# Minibinder variants against a Tim44-like domain-containing protein

The target is a Tim44-like domain-containing protein from Burkholderiales.

Target sequence: MSLNKAAPAPQAWGVPADFDTDAFLRHAKASFIRMQAAWDKGDVNDLREFTTPEVFAELKMQIQERGPNADYTDVVEIGAQLLGIETTATDYLASVQFSGQIRTAPNAPTEPLNEVWNMSKPLSGNGGWVLAGIQQIA

Starting binder sequence: NRMRVPLKEEENKIPRIYFDLINGLWALAGDLLKAGYSPRETAKIILEVIEEIAKRGPKFKQVAKRLGKEWEEVLKEVEEEENQ

Predicted structure:
Amino acid sequence: MSLNKAAPAPQAWGVPADFDTDAFLRHAKASFIRMQAAWDKGDVNDLREFTTPEVFAELKMQIQERGPNADYTDVVEIGAQLLGIETTATDYLASVQFSGQIRTAPNAPTEPLNEVWNMSKPLSGNGGWVLAGIQQIA
Amino acid sequence: NRMRVPLKEEENKIPRIYFDLINGLWALAGDLLKAGYSPRETAKIILEVIEEIAKRGPKFKQVAKRLGKEWEEVLKEVEEEENQ
């Protein structure tokens, strides 16, 4: 009986049958690491290239308020799950849940990572996936 | 410090809504079974909850349509098991 078993793992929403989810998730994990490194160093050129204008404006402001000192993130373990793809009038929106363990200071204990990245890609043209938003999961 | 993007103007996307509701509905089903509801009663209550979820807006209506189909299948399986 289906009700006597554990809840099923969520099936990804709206993913086309020919979408290469494994390749996408490898790219998403690499993007996570690259963007976190750019954020830590204050590399606004890298951030601009891989974010929406709205996200870029927010991240640039945070870097300016943080001041000249680099931040630190060591990604000890990272996994990614595609929650799904929503199609809007102008973009594909992929929601990726990242989970794992990070350090936020040298020699600190690891702490859990659990957040959702919303990434967008234009419906037409040659634009790639960029970061459109981050949601924390408690 | 973590990289943050405030959510003030960002609404939940359909995949996140779907993910959260799947987890919530299965948790509710578990609670109802623990409280003594039959599998059939439980599935029917969940379907009623899904109908209420649909009223919350266009994205919820779209997600509720799929959840409804999924839970109608659950109810069908429960009813088939009761007939054995």
């Amino acid at each position: 009986m289906s009700l006597n078993k554990a809840a099923p793992a969520p099936q990804a929403w709206g993913v086309p049958a020919d979408f290469d989810t494994d390749a996408f998730l490898r790219h998403a994990k690499a993007s996570f690491i690259r963007m976190q490194a750019a954020w830590d160093k204050g590399d606004v050129n890298d951030l601009r290239e891989f974010t929406t204008p709205e996200v870029f404006a927010e991240l640039k402001m945070q870097i300016q308020e943080r001041g000249p000192n680099a931040d630190y993130t060591d990604v000890v373990e990272i996994g990614a799950q595609l929650l799904g793809i929503e199609t809007t009038a102008t973009d594909y929106l992929a929601s990726v849940q990242f989970s794992g363990q990070i350090r936020t200071a040298p020699n600190a204990p690891t702490e859990p990572l659990n957040e959702v990245w919303n990434m967008s890609k234009p419906l037409s043209g040659n634009g790639g996936w960029v970061l459109a938003g981050i949601q924390q999961i408690a | 410090n973590r990289m943050r993007v405030p959510l003030k103007e960002e609404e939940n996307k359909i995949p996140r809504i779907y993910f959260d509701l799947i987890n919530g509905l299965w948790a509710l089903a578990g609670d109802l079974l623990k409280a003594g509801y039959s599998p059939r009663e439980t599935a029917k209550i969940i379907l009623e909850v899904i109908e209420e979820i649909a009223k919350r807006g266009p994205k919820f209506k779209q997600v509720a349509k799929r959840l409804g189909k999924e839970w109608e299948e659950v109810l069908k399986e429960v009813e088939e098991e009761e007939n054995q």

All structures and changes in binding described here are computed predictions, and none has been checked by measurement.

## Trial 1: Q62N and V63A

The paired Q62N and V63A swaps are predicted to reduce affinity for the target sharply. In the starting binder, Gln62 and Val63 of helix 3 both rest against the target's Trp13. With both shortened, the binder has no reliable placement. Less cover for the indole ring is a plausible cause, though neither swap can be singled out. The starting sequence remains the working design.

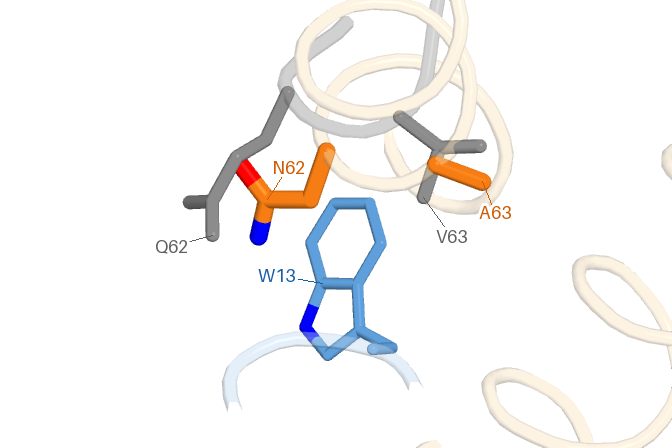
Q62N and V63A beside target Trp13, with old side chains in gray, new ones in orange and target residues in blue. Throughout, dashed lines are the polar contacts of just the one model drawn; the discussion ignores those that don't recur across predictions.

## Trial 2: K13S

When K13S is modeled, the complex is stabilized. The binder's Lys13, in the loop before helix 1, lies against target Leu93, whereas serine forms a hydrogen bond with target Ser95. Binder Arg16 also gains contact with target Val116, while binder Lys59 loses its salt bridge to target Glu86. A compact, uncharged residue may suit these target strands better than a long, charged one. K13S is carried forward.

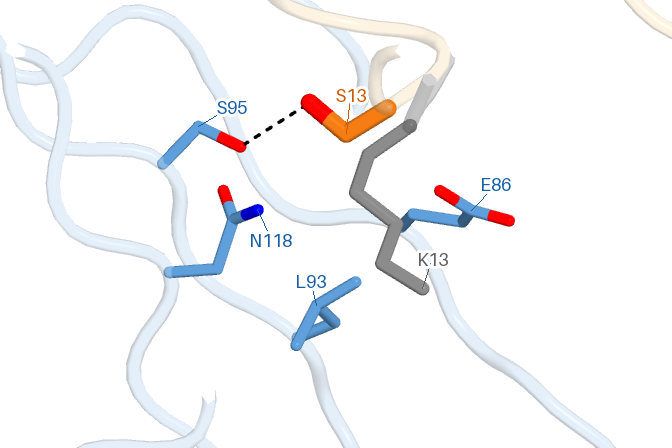
K13S with target Glu86, Leu93, Ser95 and Asn118.

## Trial 3: P15Y

In the predictions, P15Y appears to compromise binding severely. Pro15, near the start of binder helix 1, nestles against the target's Trp13, Ser95 and the strand from Leu83 to Glu86. The tyrosine variant yields no dependable bound structure, suggesting that a site fitted to proline's small ring cannot take a bulky aromatic group. The working design keeps Pro15.

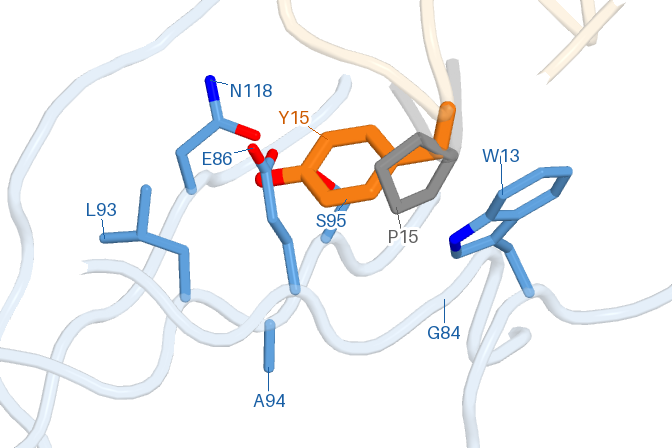
P15Y among target residues including Trp13, Gly84, Glu86 and Ser95.

## Trial 4: R66I and W71Y

Owing to R66I and W71Y together, the modeled complex weakens greatly. Both sit in binder helix 3, where Arg66 lies against target Trp13 and Trp71 against target Leu3. The variant's placement is too uncertain to assign new contacts. Isoleucine lacks arginine's reach and charge, and tyrosine offers less surface than tryptophan, so either could contribute. Neither is kept.

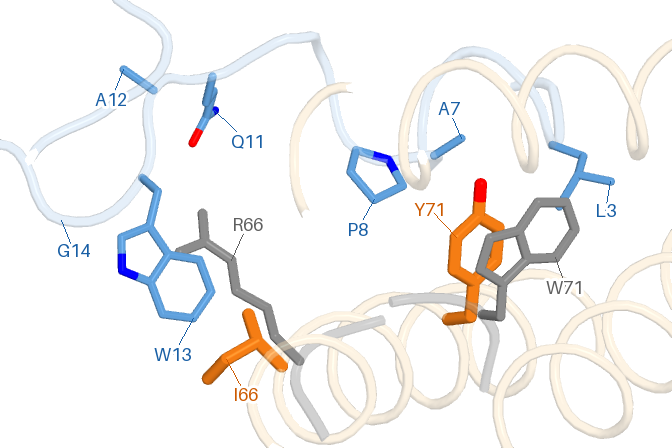
R66I and W71Y with target residues including Leu3, Pro8 and Trp13.

## Trial 5: P15F and V74H

Compared with the working design, the predicted binding outcome for P15F and V74H is a large loss. Binder Pro15 again gives up its seat between target Trp13 and the neighboring strands, while Val74 in binder helix 3, which touches target Leu3, becomes more polar. No trustworthy arrangement emerges. Crowding at position 15 would agree with trial 3, but the histidine's share is unknown. Both swaps are dropped.

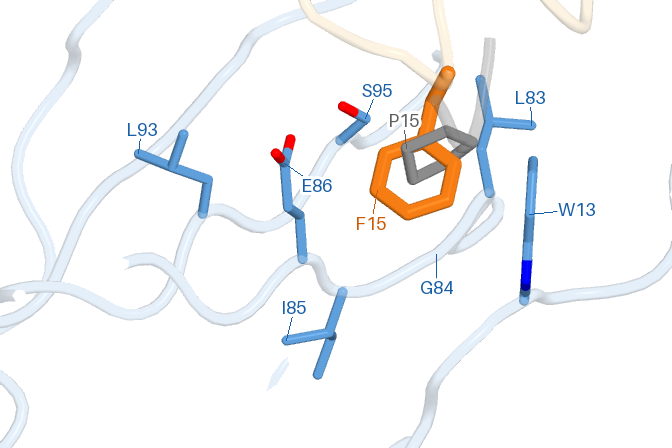
P15F with target Trp13, Leu83 through Glu86, Leu93 and Ser95.

## Trial 6: S13P and R16M

The S13P and R16M swaps together enhance predicted affinity for the target. Binder position 13 trades its hydrogen bond to target Ser95 for packing against Leu93 and Asn118. In binder helix 1, Arg16 touches target Val116, and methionine extends that contact to Ser95 and Gln135. The salt bridge from binder Lys59 to target Glu86 also returns.

Proline may stiffen the loop while methionine spreads uncharged surface over the strands, but their contributions cannot be separated. Both enter the working design.

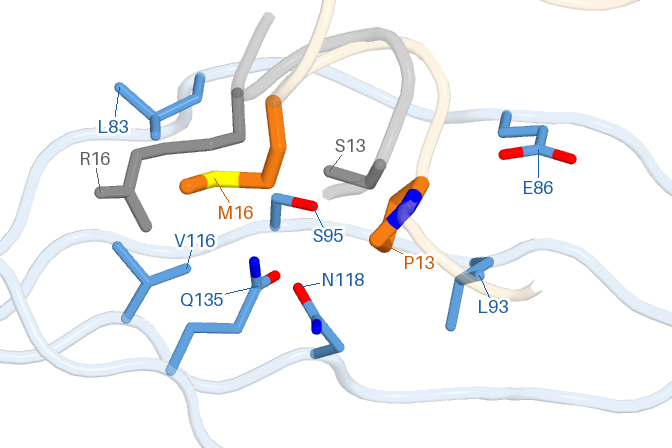
S13P and R16M with target residues including Leu93, Ser95, Val116, Asn118 and Gln135.

## Trial 7: P13A and I14V

When P13A and I14V are modeled, the complex is destabilized. Alanine only grazes target Leu93 and Asn118, where binder Pro13 sits snugly. Val14, in binder helix 1, retains isoleucine's contacts with target Trp13 and Glu86, including the backbone hydrogen bond to Glu86. The contacts point toward lost proline packing, although the smaller valine could also matter. The pair is set aside.

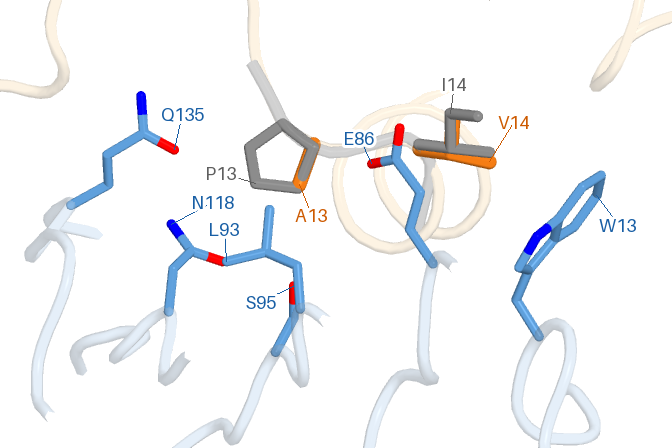
P13A and I14V with target residues including Trp13, Glu86, Leu93 and Asn118.

## Trial 8: M3G

By computation, M3G appears to compromise binding. Met3, in the binder's N-terminal loop, reaches into a largely hydrophobic site made of target Gln36, Trp39, Leu59, Trp117 and Ile134. Glycine keeps only faint contact with Trp39 and Ile134 there. Removing the side chain probably leaves the site unfilled and loosens the loop. Met3 stays in the working design.

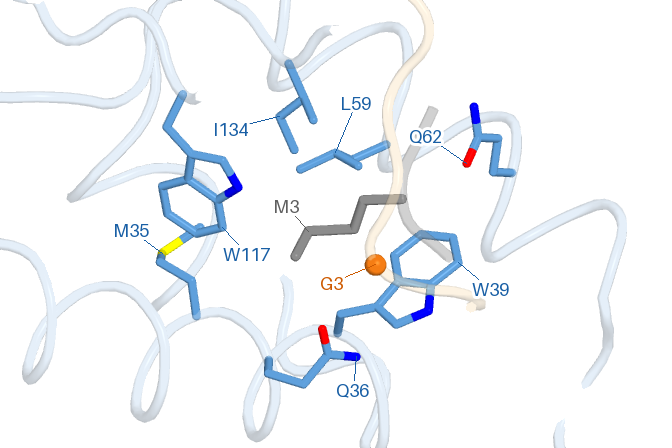
M3G among target residues including Trp39, Leu59, Trp117 and Ile134.

## Trial 9: I22H

With I22H, the predicted complex stays about as stable as before. Ile22 in binder helix 1 touches target Pro10. Histidine preserves that contact, also meets target Pro8 and forms a hydrogen bond to its backbone. The new bond may merely repay the cost of taking a polar ring out of water. The working design retains isoleucine.

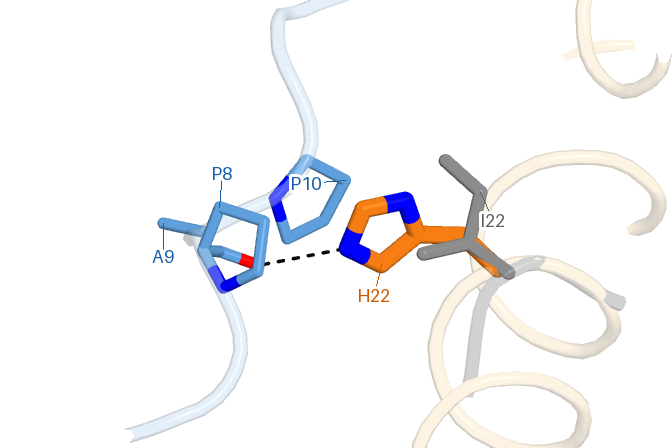
I22H beside target Pro8, Ala9 and Pro10.

## Trial 10: L33G and Q62F

Relative to the working design, the computed binding outcome for L33G and Q62F is a loss. Leu33 in binder helix 1 meets target Leu3, whereas glycine makes no lasting contact, and binder Val78 loses touch with that leucine too. In binder helix 3, Phe62 lies against target Trp13 as glutamine does. Glycine's missing side chain and low helix propensity could explain the result, but phenylalanine is not tested alone. Neither is adopted.

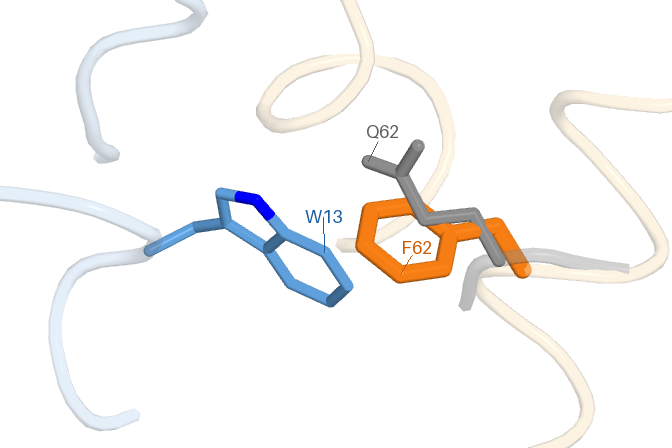
Q62F beside target Trp13.

## Trial 11: W26L

The W26L swap is predicted to be roughly neutral for affinity. Trp26 in binder helix 1 spans target Met1, Leu3, Ala7 and Pro8, while leucine only brushes the last two. New contacts from binder Glu70 to target Pro8 and binder Val74 to target Ala6 suggest that the target's N-terminal tail resettles and compensates. The working design is unchanged.

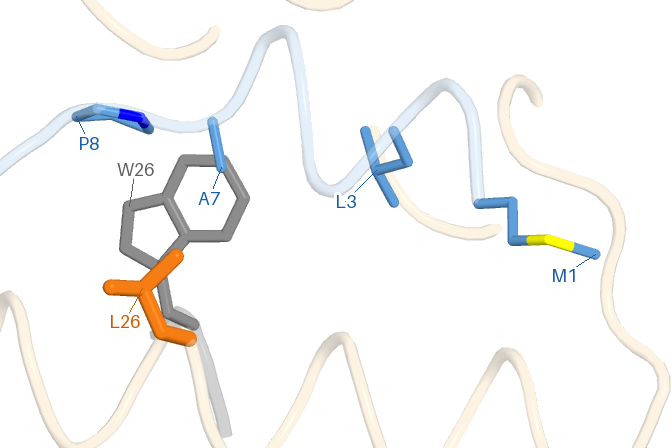
W26L with target Met1, Leu3, Ala7 and Pro8.

## Trial 12: W26A

When W26A is modeled, the stability of the complex is essentially unaffected. Alanine holds none of tryptophan's contacts with the target's tail. Binder Trp71 shifts from target Leu3 to Pro8, and binder Pro39 picks up that leucine. Together with trial 11, this suggests that a large side chain can be dispensable when its partner is an adaptable loop. The working design keeps Trp26.

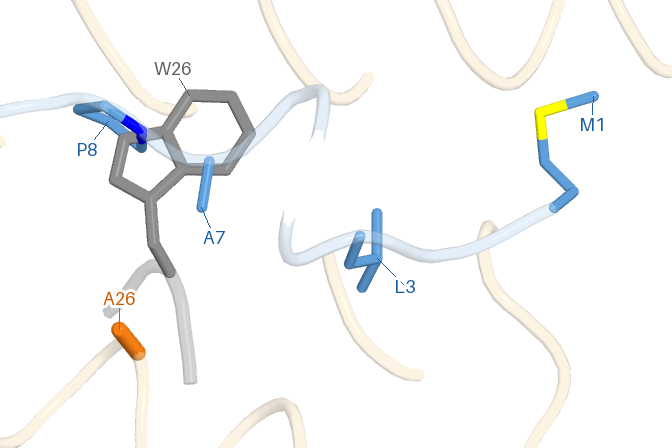
W26A with target Met1, Leu3, Ala7 and Pro8.

## Trial 13: M16Y

According to the predictions, M16Y appears to boost binding. Tyrosine in binder helix 1 keeps methionine's contacts with target Val116 and Gln135, though not Ser95. Farther away, binder Asn1 gains a hydrogen bond to target Thr73, and binder Val5 meets target Gly133. A flat ring with a polar tip may suit the mix of nonpolar valine and polar glutamine on these strands. M16Y is carried forward.

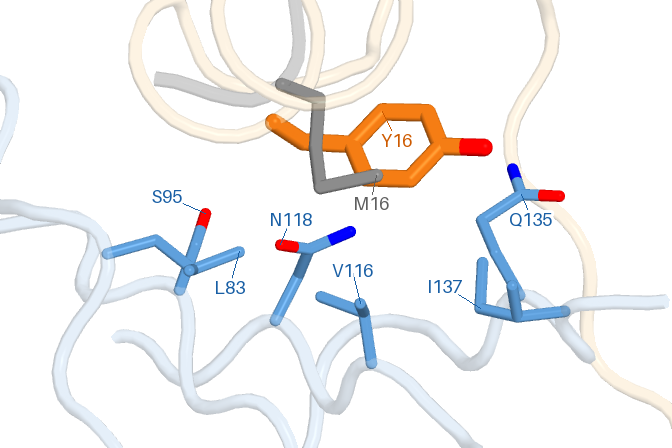
M16Y with target residues including Ser95, Val116 and Gln135.

## Trial 14: A29I

Owing to A29I, the computed complex weakens. Ala29 in binder helix 1 scarcely reaches target Leu3, and isoleucine closes the gap. However, binder Asn1 loses its hydrogen bonds with target Trp39, Tyr72 and Thr73. Those losses may outweigh the added hydrophobic contact, though how the swap would cause them is unclear. The working design keeps alanine.

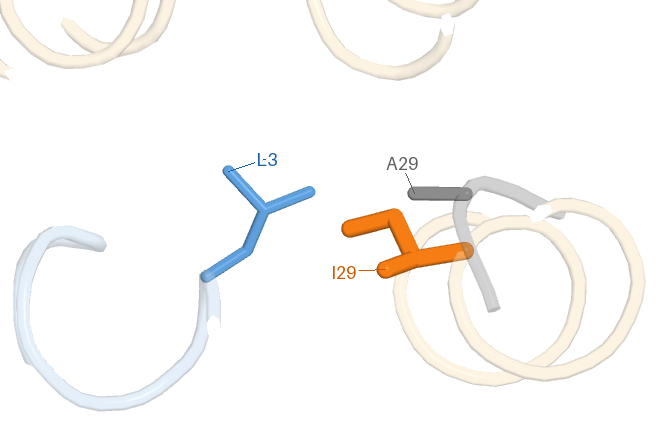
A29I beside target Leu3.

## Trial 15: R66W

Against the working design, the predicted binding outcome for R66W is a heavy loss. Arg66 in binder helix 3 rests on target Trp13, and the tryptophan variant cannot be placed with confidence. Arginine's flexible chain and positive charge can both favor an indole neighbor. Tryptophan lacks those features, as does the isoleucine in trial 4, so hydrophobicity alone seems insufficient here. Arginine stays.

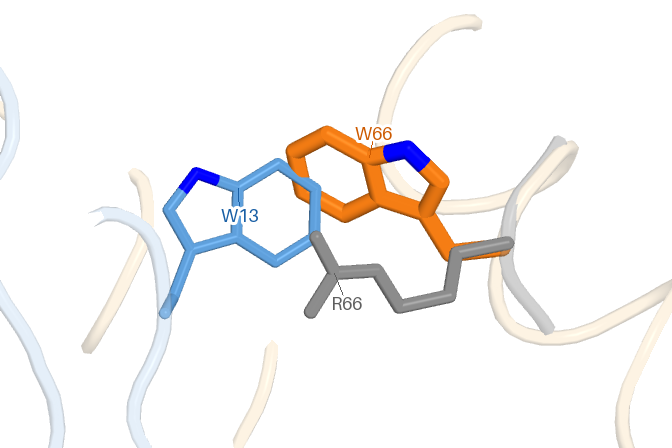
R66W beside target Trp13, with the variant overlaid on the earlier design's pose.

## Trial 16: Y16F

The Y16F swap reduces predicted affinity for the target. Phenylalanine at binder position 16 touches target Val116 and Gln135 just as tyrosine does, while binder Asn1 loses its hydrogen bond to target Thr73. Tyrosine outranks both phenylalanine and methionine, which implies that its hydroxyl helps, but the local contacts do not show how. Tyrosine is retained.

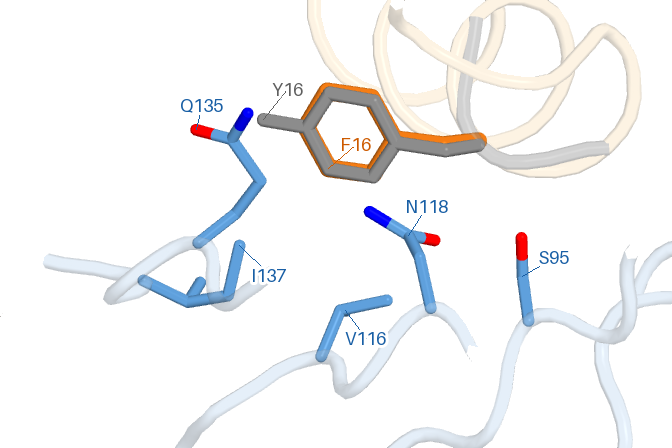
Y16F with target Ser95, Val116, Asn118, Gln135 and Ile137.

## Trial 17: P6F

When P6F is modeled, the complex is strongly destabilized. Pro6 in the binder's N-terminal loop only skims target Ile134 and Gln135. Phenylalanine gains a backbone hydrogen bond to target Glu58, but binder Val5 loses its backbone pairing with target Ile134, and binder Leu7 leaves target Asn118. The bond from binder Asn1 to target Thr73 also goes. Proline probably serves by holding its neighbors in position, and it stays.

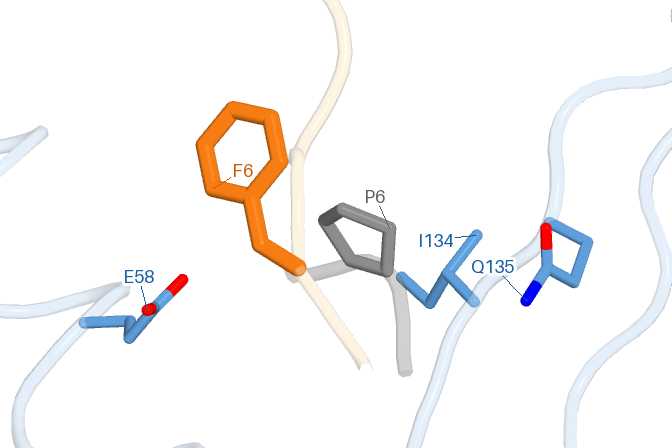
P6F with target Glu58, Ile134 and Gln135.

## Trial 18: R2V

As modeled, R2V appears to compromise binding. Arg2 in the binder's N-terminal loop forms a salt bridge with target Glu115, a hydrogen bond with Gln36 and a packing contact with Ile102. Valine makes only glancing contact with target Trp39, Gln62 and Gln136. It is presumably too short and nonpolar to stand in for arginine, and the swap is not kept.

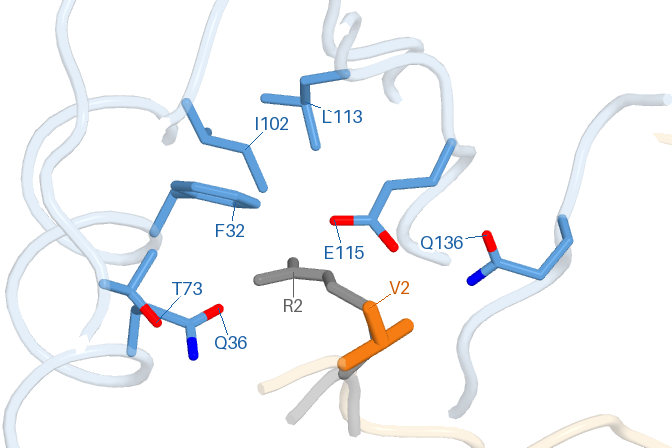
R2V with target residues including Gln36, Ile102, Glu115 and Gln136.

## The final design and what the target favors

The best design overall is the one from trial 13. It differs from the start by K13P and R16Y and is predicted to bind far better.

Final binder sequence: NRMRVPLKEEENPIPYIYFDLINGLWALAGDLLKAGYSPRETAKIILEVIEEIAKRGPKFKQVAKRLGKEWEEVLKEVEEEENQ

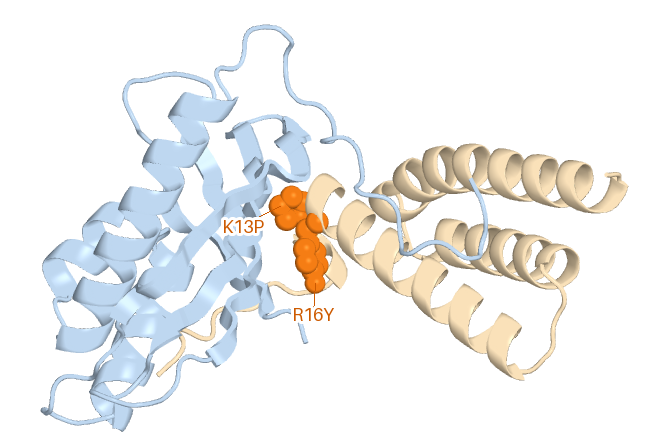
The whole final complex, with the target in pale blue, the binder in pale orange and the side chains that differ from the start as orange spheres.

The predictions favor a well-anchored N-terminal loop on the binder. It needs a long, positive side chain at position 2 for target Glu115, a hydrophobic one such as methionine at 3 for the site around target Trp39 and Trp117, and proline at 6, apparently for shape. Against the target's strands, the favored binder residues are proline at 13, a compact proline at 15 and tyrosine, with its hydroxyl, at 16.

Target Trp13 is best left enclosed by binder Ile14, Pro15, Tyr18, Gln62, Val63 and Arg66. Every trial that alters this group lowers predicted binding, though only positions 15 and 66 are changed alone. Binder positions 22 and 26, facing the target's tail, tolerate the replacements tried.

The predictions argue against large aromatic residues at binder positions 6, 15 and 66, short side chains at 2 and 3, and added bulk at 29. Glycine at 33 and histidine at 74 are also suspect, but each is seen only alongside another swap.